# Designing a minibinder against a bacterial hemerythrin-like protein

The target is a bacterial hemerythrin-like domain-containing protein.

Target sequence: MSESDLATRTGLPDACRYLVEELPRLRWHEPQVGSMARFWLQMHSGFRRETAAMTGLTAQWRSGTLALPDLHRQLIPTLQGFLQHLDGHHNIESHHYFPTMRRVEPRIGSGIDLLDRDHDAIHGHLDALFQSGLAFHQAVAGQAPTASDAAARLTDTLAAAERPLLRHLEDEEDIVIPLITRHADVFKG

Starting binder: MKKLSEKEDFEKFKELMENGDPDEVDRILVYLYKRYRKNKKFIKKAKKVAKKSPDKYAMFKMIFNQ

Modelled complex:
Amino acid sequence: MSESDLATRTGLPDACRYLVEELPRLRWHEPQVGSMARFWLQMHSGFRRETAAMTGLTAQWRSGTLALPDLHRQLIPTLQGFLQHLDGHHNIESHHYFPTMRRVEPRIGSGIDLLDRDHDAIHGHLDALFQSGLAFHQAVAGQAPTASDAAARLTDTLAAAERPLLRHLEDEEDIVIPLITRHADVFKG
Amino acid sequence: MKKLSEKEDFEKFKELMENGDPDEVDRILVYLYKRYRKNKKFIKKAKKVAKKSPDKYAMFKMIFNQ
Repeated sequence: MSESDLATRTGLPDACRYLVEELPRLRWHEPQVGSMARFWLQMHSGFRRETAAMTGLTAQWRSGTLALPDLHRQLIPTLQGFLQHLDGHHNIESHHYFPTMRRVEPRIGSGIDLLDRDHDAIHGHLDALFQSGLAFHQAVAGQAPTASDAAARLTDTLAAAERPLLRHLEDEEDIVIPLITRHADVFKG
Repeated sequence: MKKLSEKEDFEKFKELMENGDPDEVDRILVYLYKRYRKNKKFIKKAKKVAKKSPDKYAMFKMIFNQ
């Protein structure tokens, strides 16, 4: 079983952990952890918060405490914004942040490659979310008798995406936060 | 989704650079990059605004790469 596979890994491969071993999460409150690293963490907290909000809504619907029209009204706008933001965010990371990180910290190159592969895997999940979200939206808008089935498929698609996304966010932080901190003069304005 | 004009996009950007939280700031920067990455005039105006928020300016510089 591959230690780098997003679907199954429980953390970064050992070769990729030396940065977070030097600056463990318990020390990320310290003054040397600069504004870009703190901004990165807050941005990731936003993605986690939106994910939790969406899974909370689908859980309420599945338990019978939220009606289908209310699920649609609340979930679809949030999902649409989330998909657009996360896809664009990963594109910018791969094209602008990661190349700089590879250049200043060559030893972490396999870790950056792992994070790029994560973006490819997550893109598949976002596409599935887009397609199932669109199907749910169209079913509700057309008052189709299949709207509940479409909501169930979207719920399952969201559940399937949650663990890979959270795994990726955590592993990315374990590389990026100590890397930015080590190379503060490169990542400051 | 309703498509905003360039002026509306710029005014929203100004508001978020002053008052936005990190998620809102990243969201608007991602959006502007997709729409305006090749629009030198827009980027020049946006850079002047971003400079007023040093913590956010570092992200702007990295994303728009000069």

All structures and binding outcomes here are computed predictions, not laboratory measurements.

## Asp26 to His, Arg27 to Lys

Problem: What happens when two charged neighbors in the binder's helix 2 are replaced?

Solution: The predicted effect is strongly negative. Binder Asp26 originally hydrogen-bonds to target His85 and His89, while binder Arg27 forms a salt bridge with target Glu50. The variant cannot be placed reliably, perhaps because this polar network is disrupted.

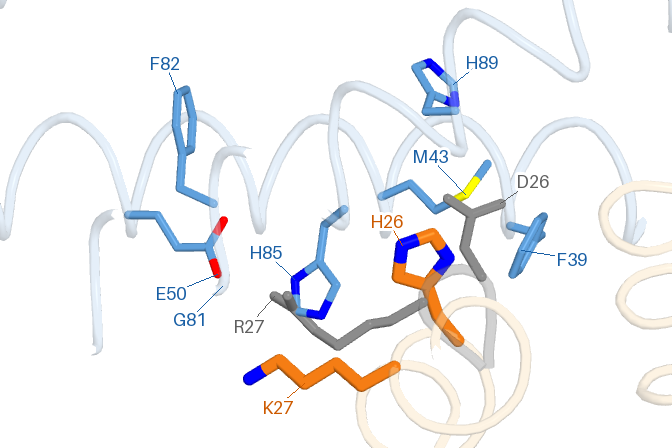
Asp26 to His and Arg27 to Lys near target Glu50, His85 and His89, with old side chains gray, new ones orange and target residues blue. These views use one predicted model apiece and draw its polar contacts as dashes; some don't hold up in repeat predictions, and the text doesn't count them.

## Asp23 to His, Val30 to Tyr

Problem: How does helix 2 fare with two new rings?

Solution: This variant is inferior by the score, and its placement is uncertain. It removes a like-charge pairing with target Glu50, but tyrosine may be too large for valine's spot against target Gly88 and His89.

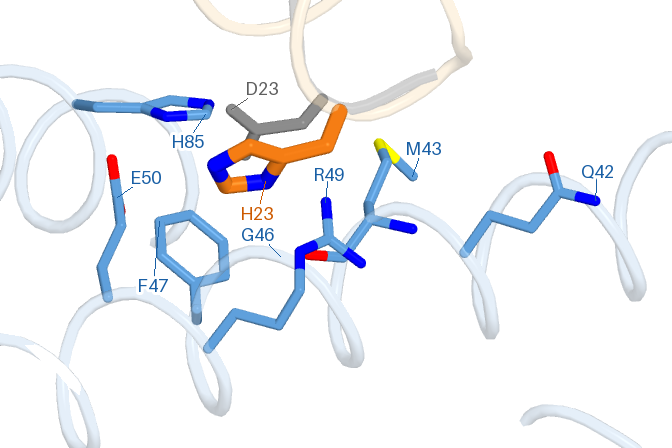
Asp23 to His near target Met43, Phe47 and Glu50.

## Asp23 to Leu, Asp26 to Thr, Ile63 to Tyr

Problem: What if helix 2 loses two acids while helix 4 gains a ring?

Solution: The combination is expected to hurt greatly. No dependable binding arrangement emerges. Possible causes include losing aspartate's hydrogen bonds at position 26 and crowding target Ile92 and Tyr97, where the isoleucine sits.

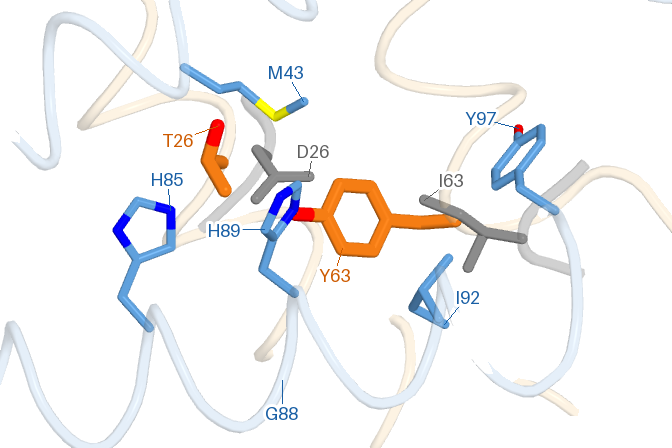
Asp26 to Thr and Ile63 to Tyr near target His85, His89, Ile92 and Tyr97.

## Met1 to Gln, Tyr33 to Ser, Ile63 to Tyr

Problem: What follows from a polar first residue, a smaller side chain in helix 2 and a larger one in helix 4?

Solution: The result is computed to be highly unfavorable, with no trustworthy placement. Binder Met1 only grazes the target, so the other changes are likelier causes. Serine probably cannot reproduce tyrosine's packing against target Ile92 or its hydrogen bond to target His96.

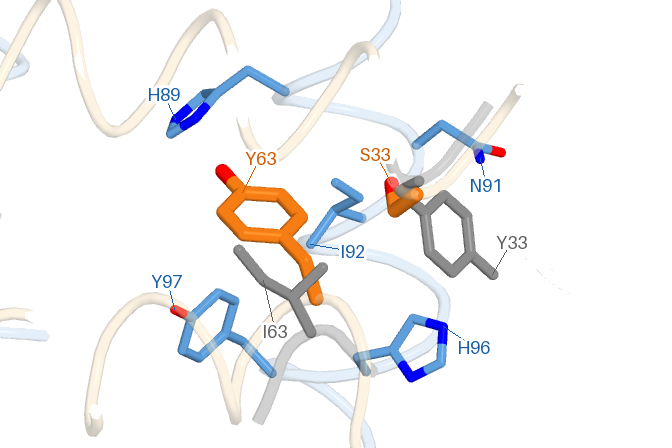
Ile63 to Tyr and Tyr33 to Ser, laid onto the earlier pose, near target Ile92, His96 and Tyr97.

## Lys2 to His, Asp23 to Phe

Problem: How do a histidine near the chain's start and a phenylalanine in helix 2 perform?

Solution: This variant is far superior by the score and becomes the running best. Aspartate puts a negative charge beside target Glu50, whereas phenylalanine nestles against target Met43, Gly46, Phe47, Glu50 and His85. Trading repulsion for packing is the likely benefit, since position 2 makes no lasting contact, though neither change is tested alone.

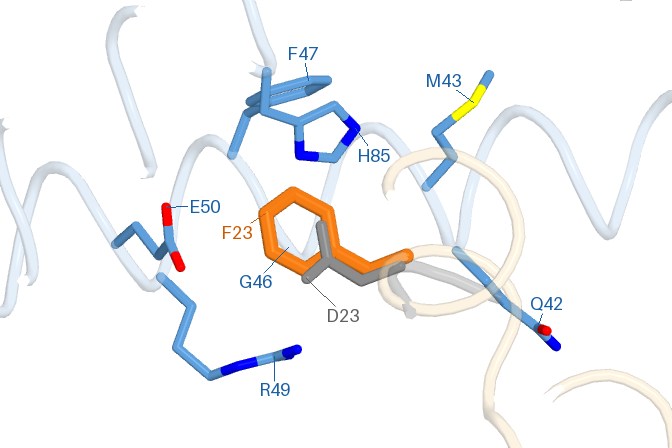
Asp23 to Phe near target Met43, Gly46, Phe47 and Glu50.

## Asp26 to His, Arg27 to Lys, Val30 to Asp

Problem: What comes of rearranging the charges along helix 2?

Solution: A large negative effect is predicted, and the binder's position is unresolved. The changes at 26 and 27 fare badly together again. The new aspartate may add a cost by burying charge where valine meets target Gly88 and His89.

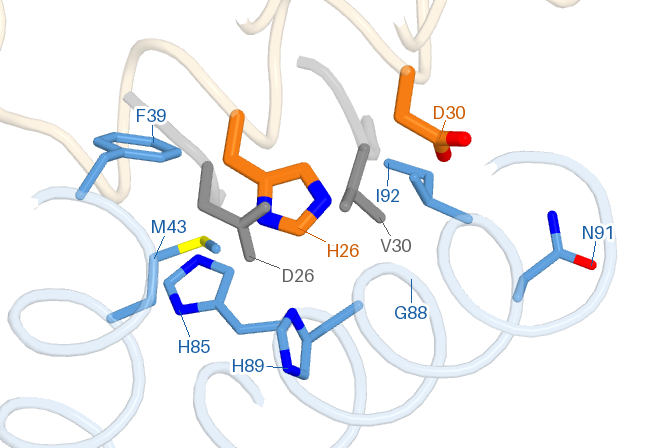
Asp26 to His and Val30 to Asp near target His85, Gly88 and His89.

## Arg27 to Leu, Pro54 to Ala

Problem: What if a helix 2 arginine turns nonpolar and a loop proline becomes alanine?

Solution: The pair is expected to hurt badly. Leucine still touches target His85 but loses the hydrogen bonds to it and the salt bridge to target Glu50. Binder Tyr33 also lets go of target His96. The proline has little target contact, so the lost polar bonds seem the likelier cause.

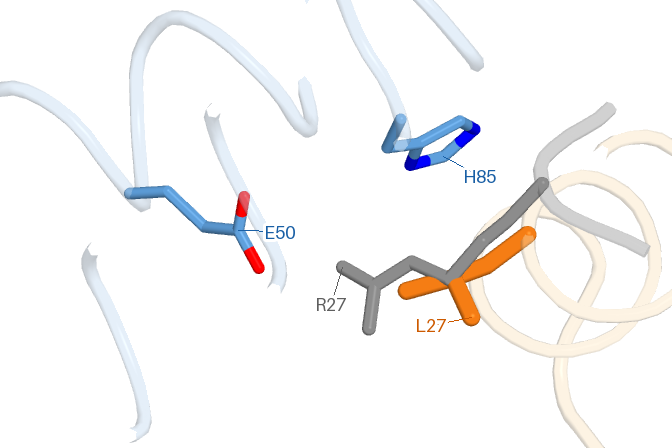
Arg27 to Leu near target Glu50 and His85.

## Ala58 to Val, Met59 to Ala

Problem: Does shifting bulk between neighbors in helix 4 matter?

Solution: The shift is computed to be favorable, and both changes join the running best. Valine rests against target Met36, Phe187 and Lys188, which the original alanine only brushes. Binder Ala59 still reaches target Phe39 but gives up target Met36. Better filling at position 58 plausibly outweighs that loss.

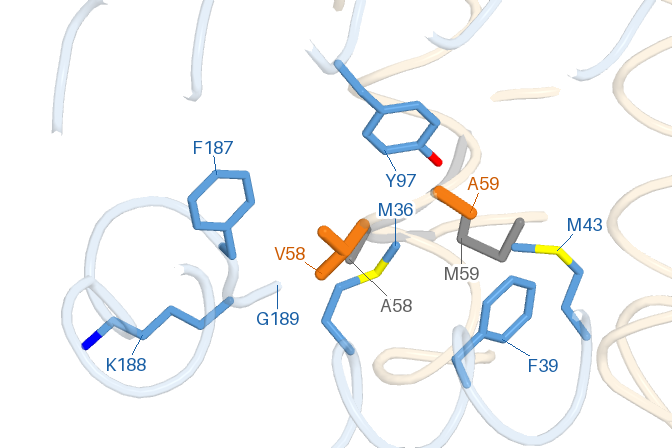
Ala58 to Val and Met59 to Ala near target Met36, Phe39 and Phe187.

## Phe23 to Gly, Val25 to Trp

Problem: What happens when aromatic bulk moves two places along helix 2?

Solution: By the score, the variant is far inferior. Glycine gives up all of phenylalanine's packing, tryptophan loses valine's contact with target Phe39, and the binder shifts. A large side chain appears useful only where the target has a place for it.

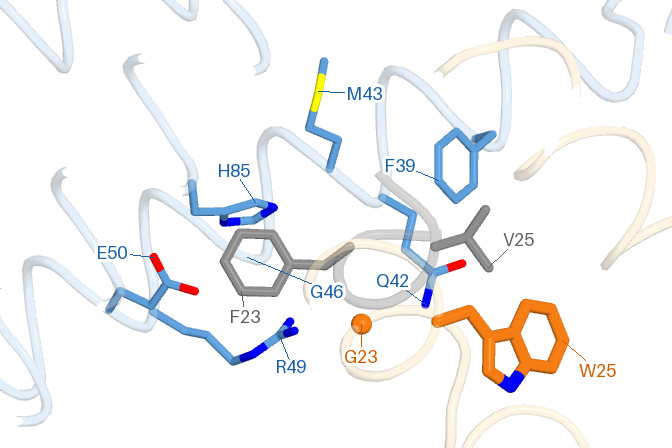
Phe23 to Gly and Val25 to Trp near target Phe39, Met43 and Gly46.

## Asp26 to Leu, Ile63 to Asn

Problem: Suppose a helix 2 site turns nonpolar and a helix 4 site turns polar: what then?

Solution: The predicted effect is sharply negative, with no reliable model of the complex. Leucine's side chain cannot hydrogen-bond to target His85 and His89, and asparagine probably suits target Ile92 and Tyr97 less well than isoleucine does.

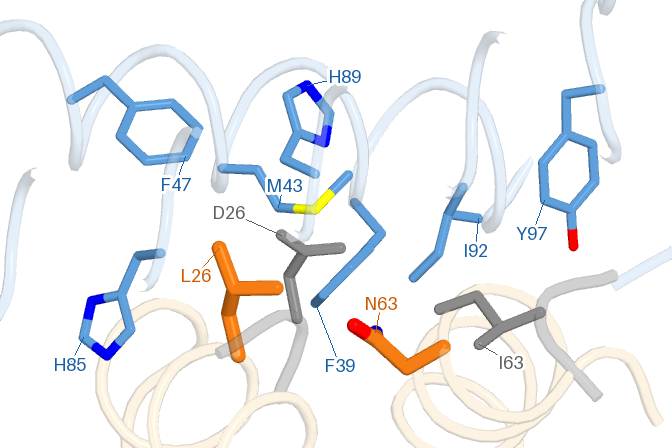
Asp26 to Leu and Ile63 to Asn near target His85, His89, Ile92 and Tyr97.

## Phe23 to Ser, Val58 to Ile

Problem: How does a smaller residue in helix 2 combine with a larger one in helix 4?

Solution: Together they are expected to hurt. Isoleucine keeps valine's three partners, while serine only skims target Met43, Gly46 and His85. That underfilled patch probably explains the decline.

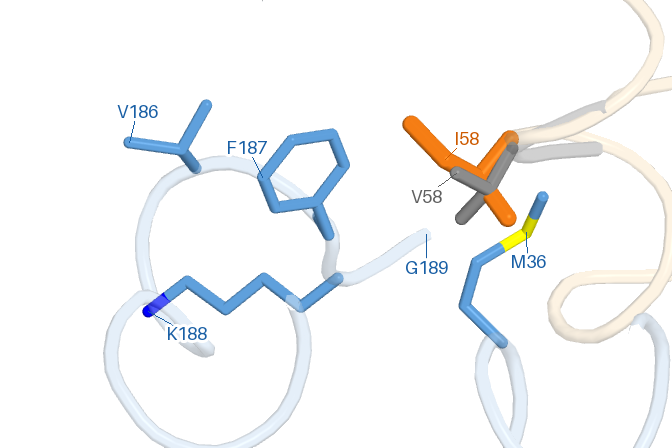
Val58 to Ile near target Met36, Phe187 and Lys188.

## Phe23 to Arg, Tyr33 to Gln

Problem: What if flexible polar side chains replace two rings in helix 2?

Solution: The exchange is computed to be very unfavorable. Arginine keeps most of phenylalanine's packing and adds a salt bridge to target Glu50. However, glutamine loses target Ile92 and His96, and binder Asp26 loses its hydrogen bonds to target His85 and His89. One new salt bridge apparently cannot repay those losses.

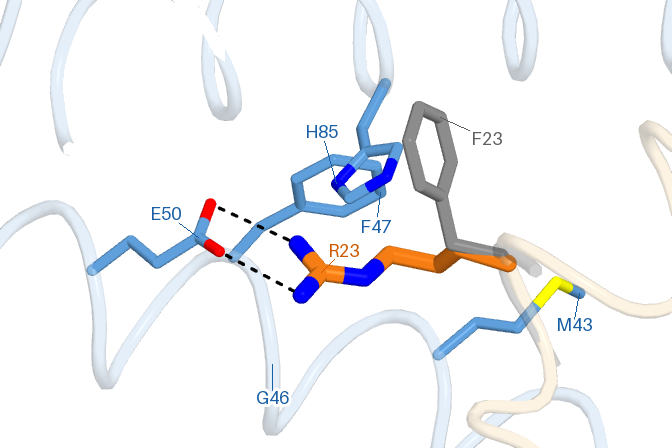
Phe23 to Arg, with the old binder laid onto the new pose, near target Met43, Glu50 and His85.

## Phe23 to Met, Asp26 to Ser, Ala59 to Tyr

Problem: How do methionine and serine in helix 2 fare alongside tyrosine in helix 4?

Solution: The variant is inferior by the score. Serine keeps the hydrogen bonds to both target histidines, and tyrosine adds one to target Gln42. Yet methionine misses target Glu50, and binder Pro22 and Val25 lose target Phe39, so reduced packing may be responsible.

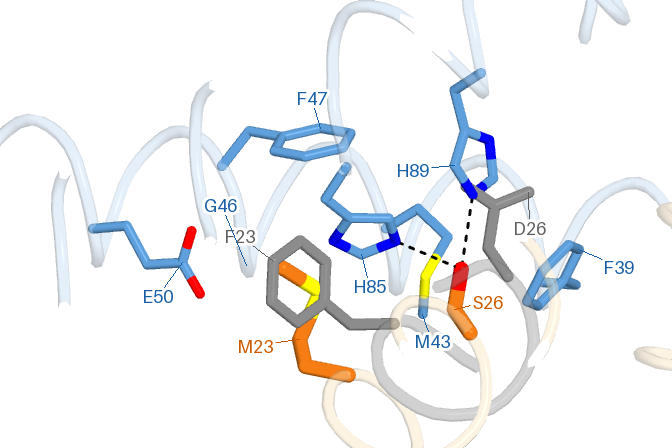
Phe23 to Met and Asp26 to Ser near target Met43, His85 and His89.

## Asp26 to Phe, Asp55 to Leu

Problem: What results when acids in helix 2 and a loop become hydrophobic?

Solution: This is expected to hurt severely, and the binder finds no convincing position. Neither new side chain can supply the old hydrogen bonds, from position 26 to target His85 and His89 or from position 55 to target Ser35.

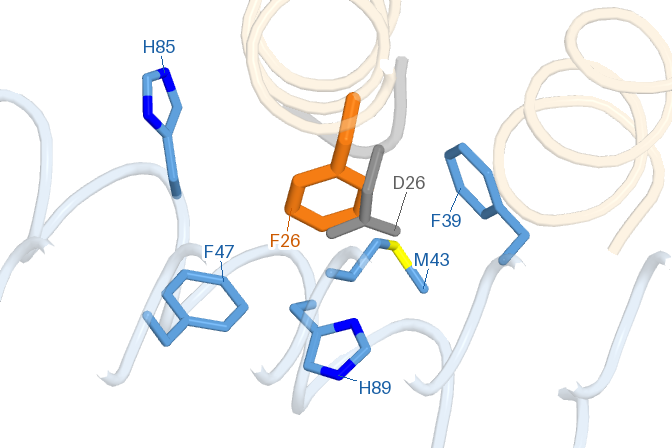
Asp26 to Phe near target Met43, His85 and His89.

## Phe23 to His, Met62 to Ala

Problem: What do a polar ring in helix 2 and a shorter side chain in helix 4 bring?

Solution: Their predicted effect is negative. Histidine hydrogen-bonds to target Glu50 and His85 but loses target Met43, while alanine keeps target Tyr97 but loses target Thr100. Packing again seems worth more than the added polar bonds.

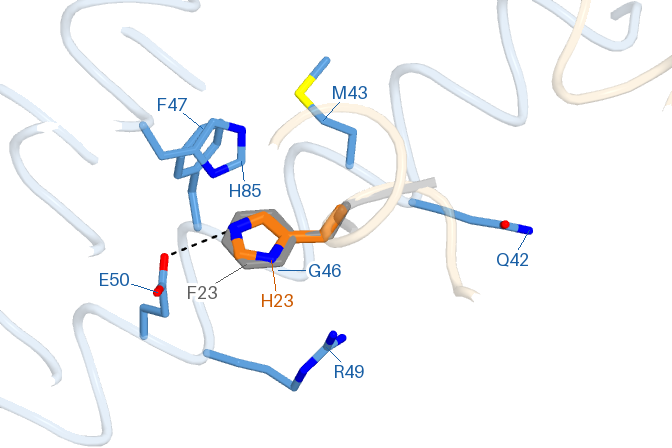
Phe23 to His near target Met43, Glu50 and His85.

## Asp9 to Ala, Pro22 to Gly, Leu29 to Phe

Problem: What if helix 1 loses an acid while helix 2 gains a glycine and a phenylalanine?

Solution: The trio is expected to help and is carried into the running best. Glycine trades proline's packing for a backbone hydrogen bond to target Gln42. Phenylalanine reaches target Phe39, where leucine makes no lasting contact. Position 9 stays off the interface, but individual contributions cannot be separated.

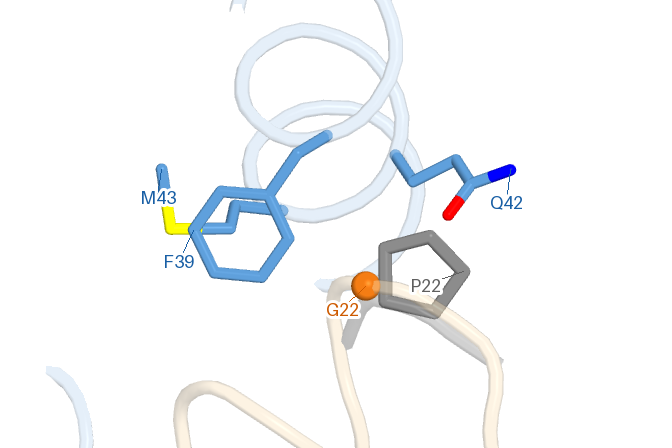
Pro22 to Gly near target Phe39, Gln42 and Met43.

## Asp55 to Glu, Ile63 to Val

Problem: What comes of lengthening a loop acid and shortening a helix 4 side chain?

Solution: The predicted effect is about neutral, so the running best stands. Valine keeps isoleucine's contacts with target Ile92, His96 and Tyr97. Glutamate meets target Ser35 more fully, while binder Phe29 loses target Phe39, so small gains and losses may cancel.

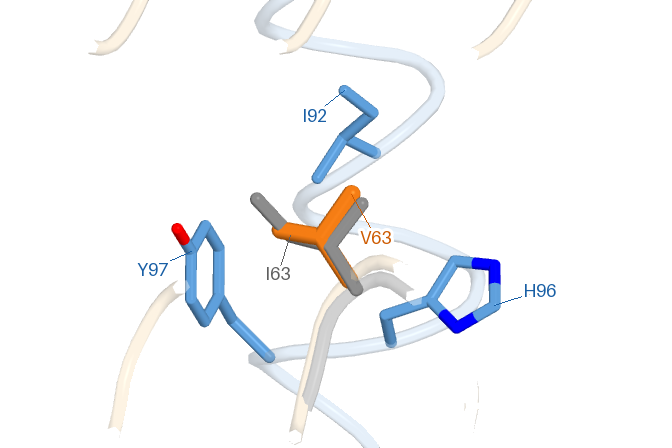
Ile63 to Val near target Ile92, His96 and Tyr97.

## The final design and what this target wants

The overall best design is: MHKLSEKEAFEKFKELMENGDGFEVDRIFVYLYKRYRKNKKFIKKAKKVAKKSPDKYVAFKMIFNQ

It carries Lys2 to His, Asp9 to Ala, Pro22 to Gly, Asp23 to Phe, Leu29 to Phe, Ala58 to Val and Met59 to Ala. It is far superior to the start by the score, and its interface is confidently predicted.

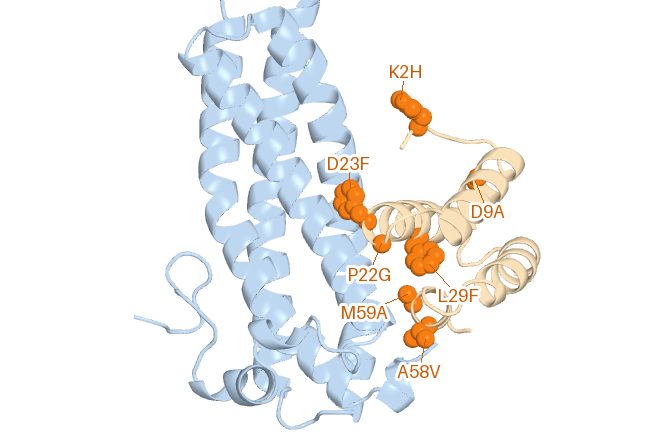
The final complex, with the target pale blue, the binder pale orange and side chains that differ from the start as orange spheres.

In binder helix 2, the predictions favor a hydrophobic ring at position 23, against target Met43, Gly46 and Phe47. Beside it, they favor binder Asp26 bonding to target His85 and His89, and binder Arg27 pairing with target Glu50. A compact Val30 and an aromatic Tyr33 continue this binder face, while Val25 and Phe29 cover target Phe39.

In helix 4, they favor modest nonpolar side chains: Val58 and Ala59 near target Met36, and Met62 with isoleucine or valine at 63 against target Tyr97.

The predictions argue against bulky or nonpolar replacements at 26, charge or bulk at 30, small or polar residues at 23, losing the ring at 33, and tyrosine or asparagine at 63. Because every variant combines changes, each of these preferences remains an inference.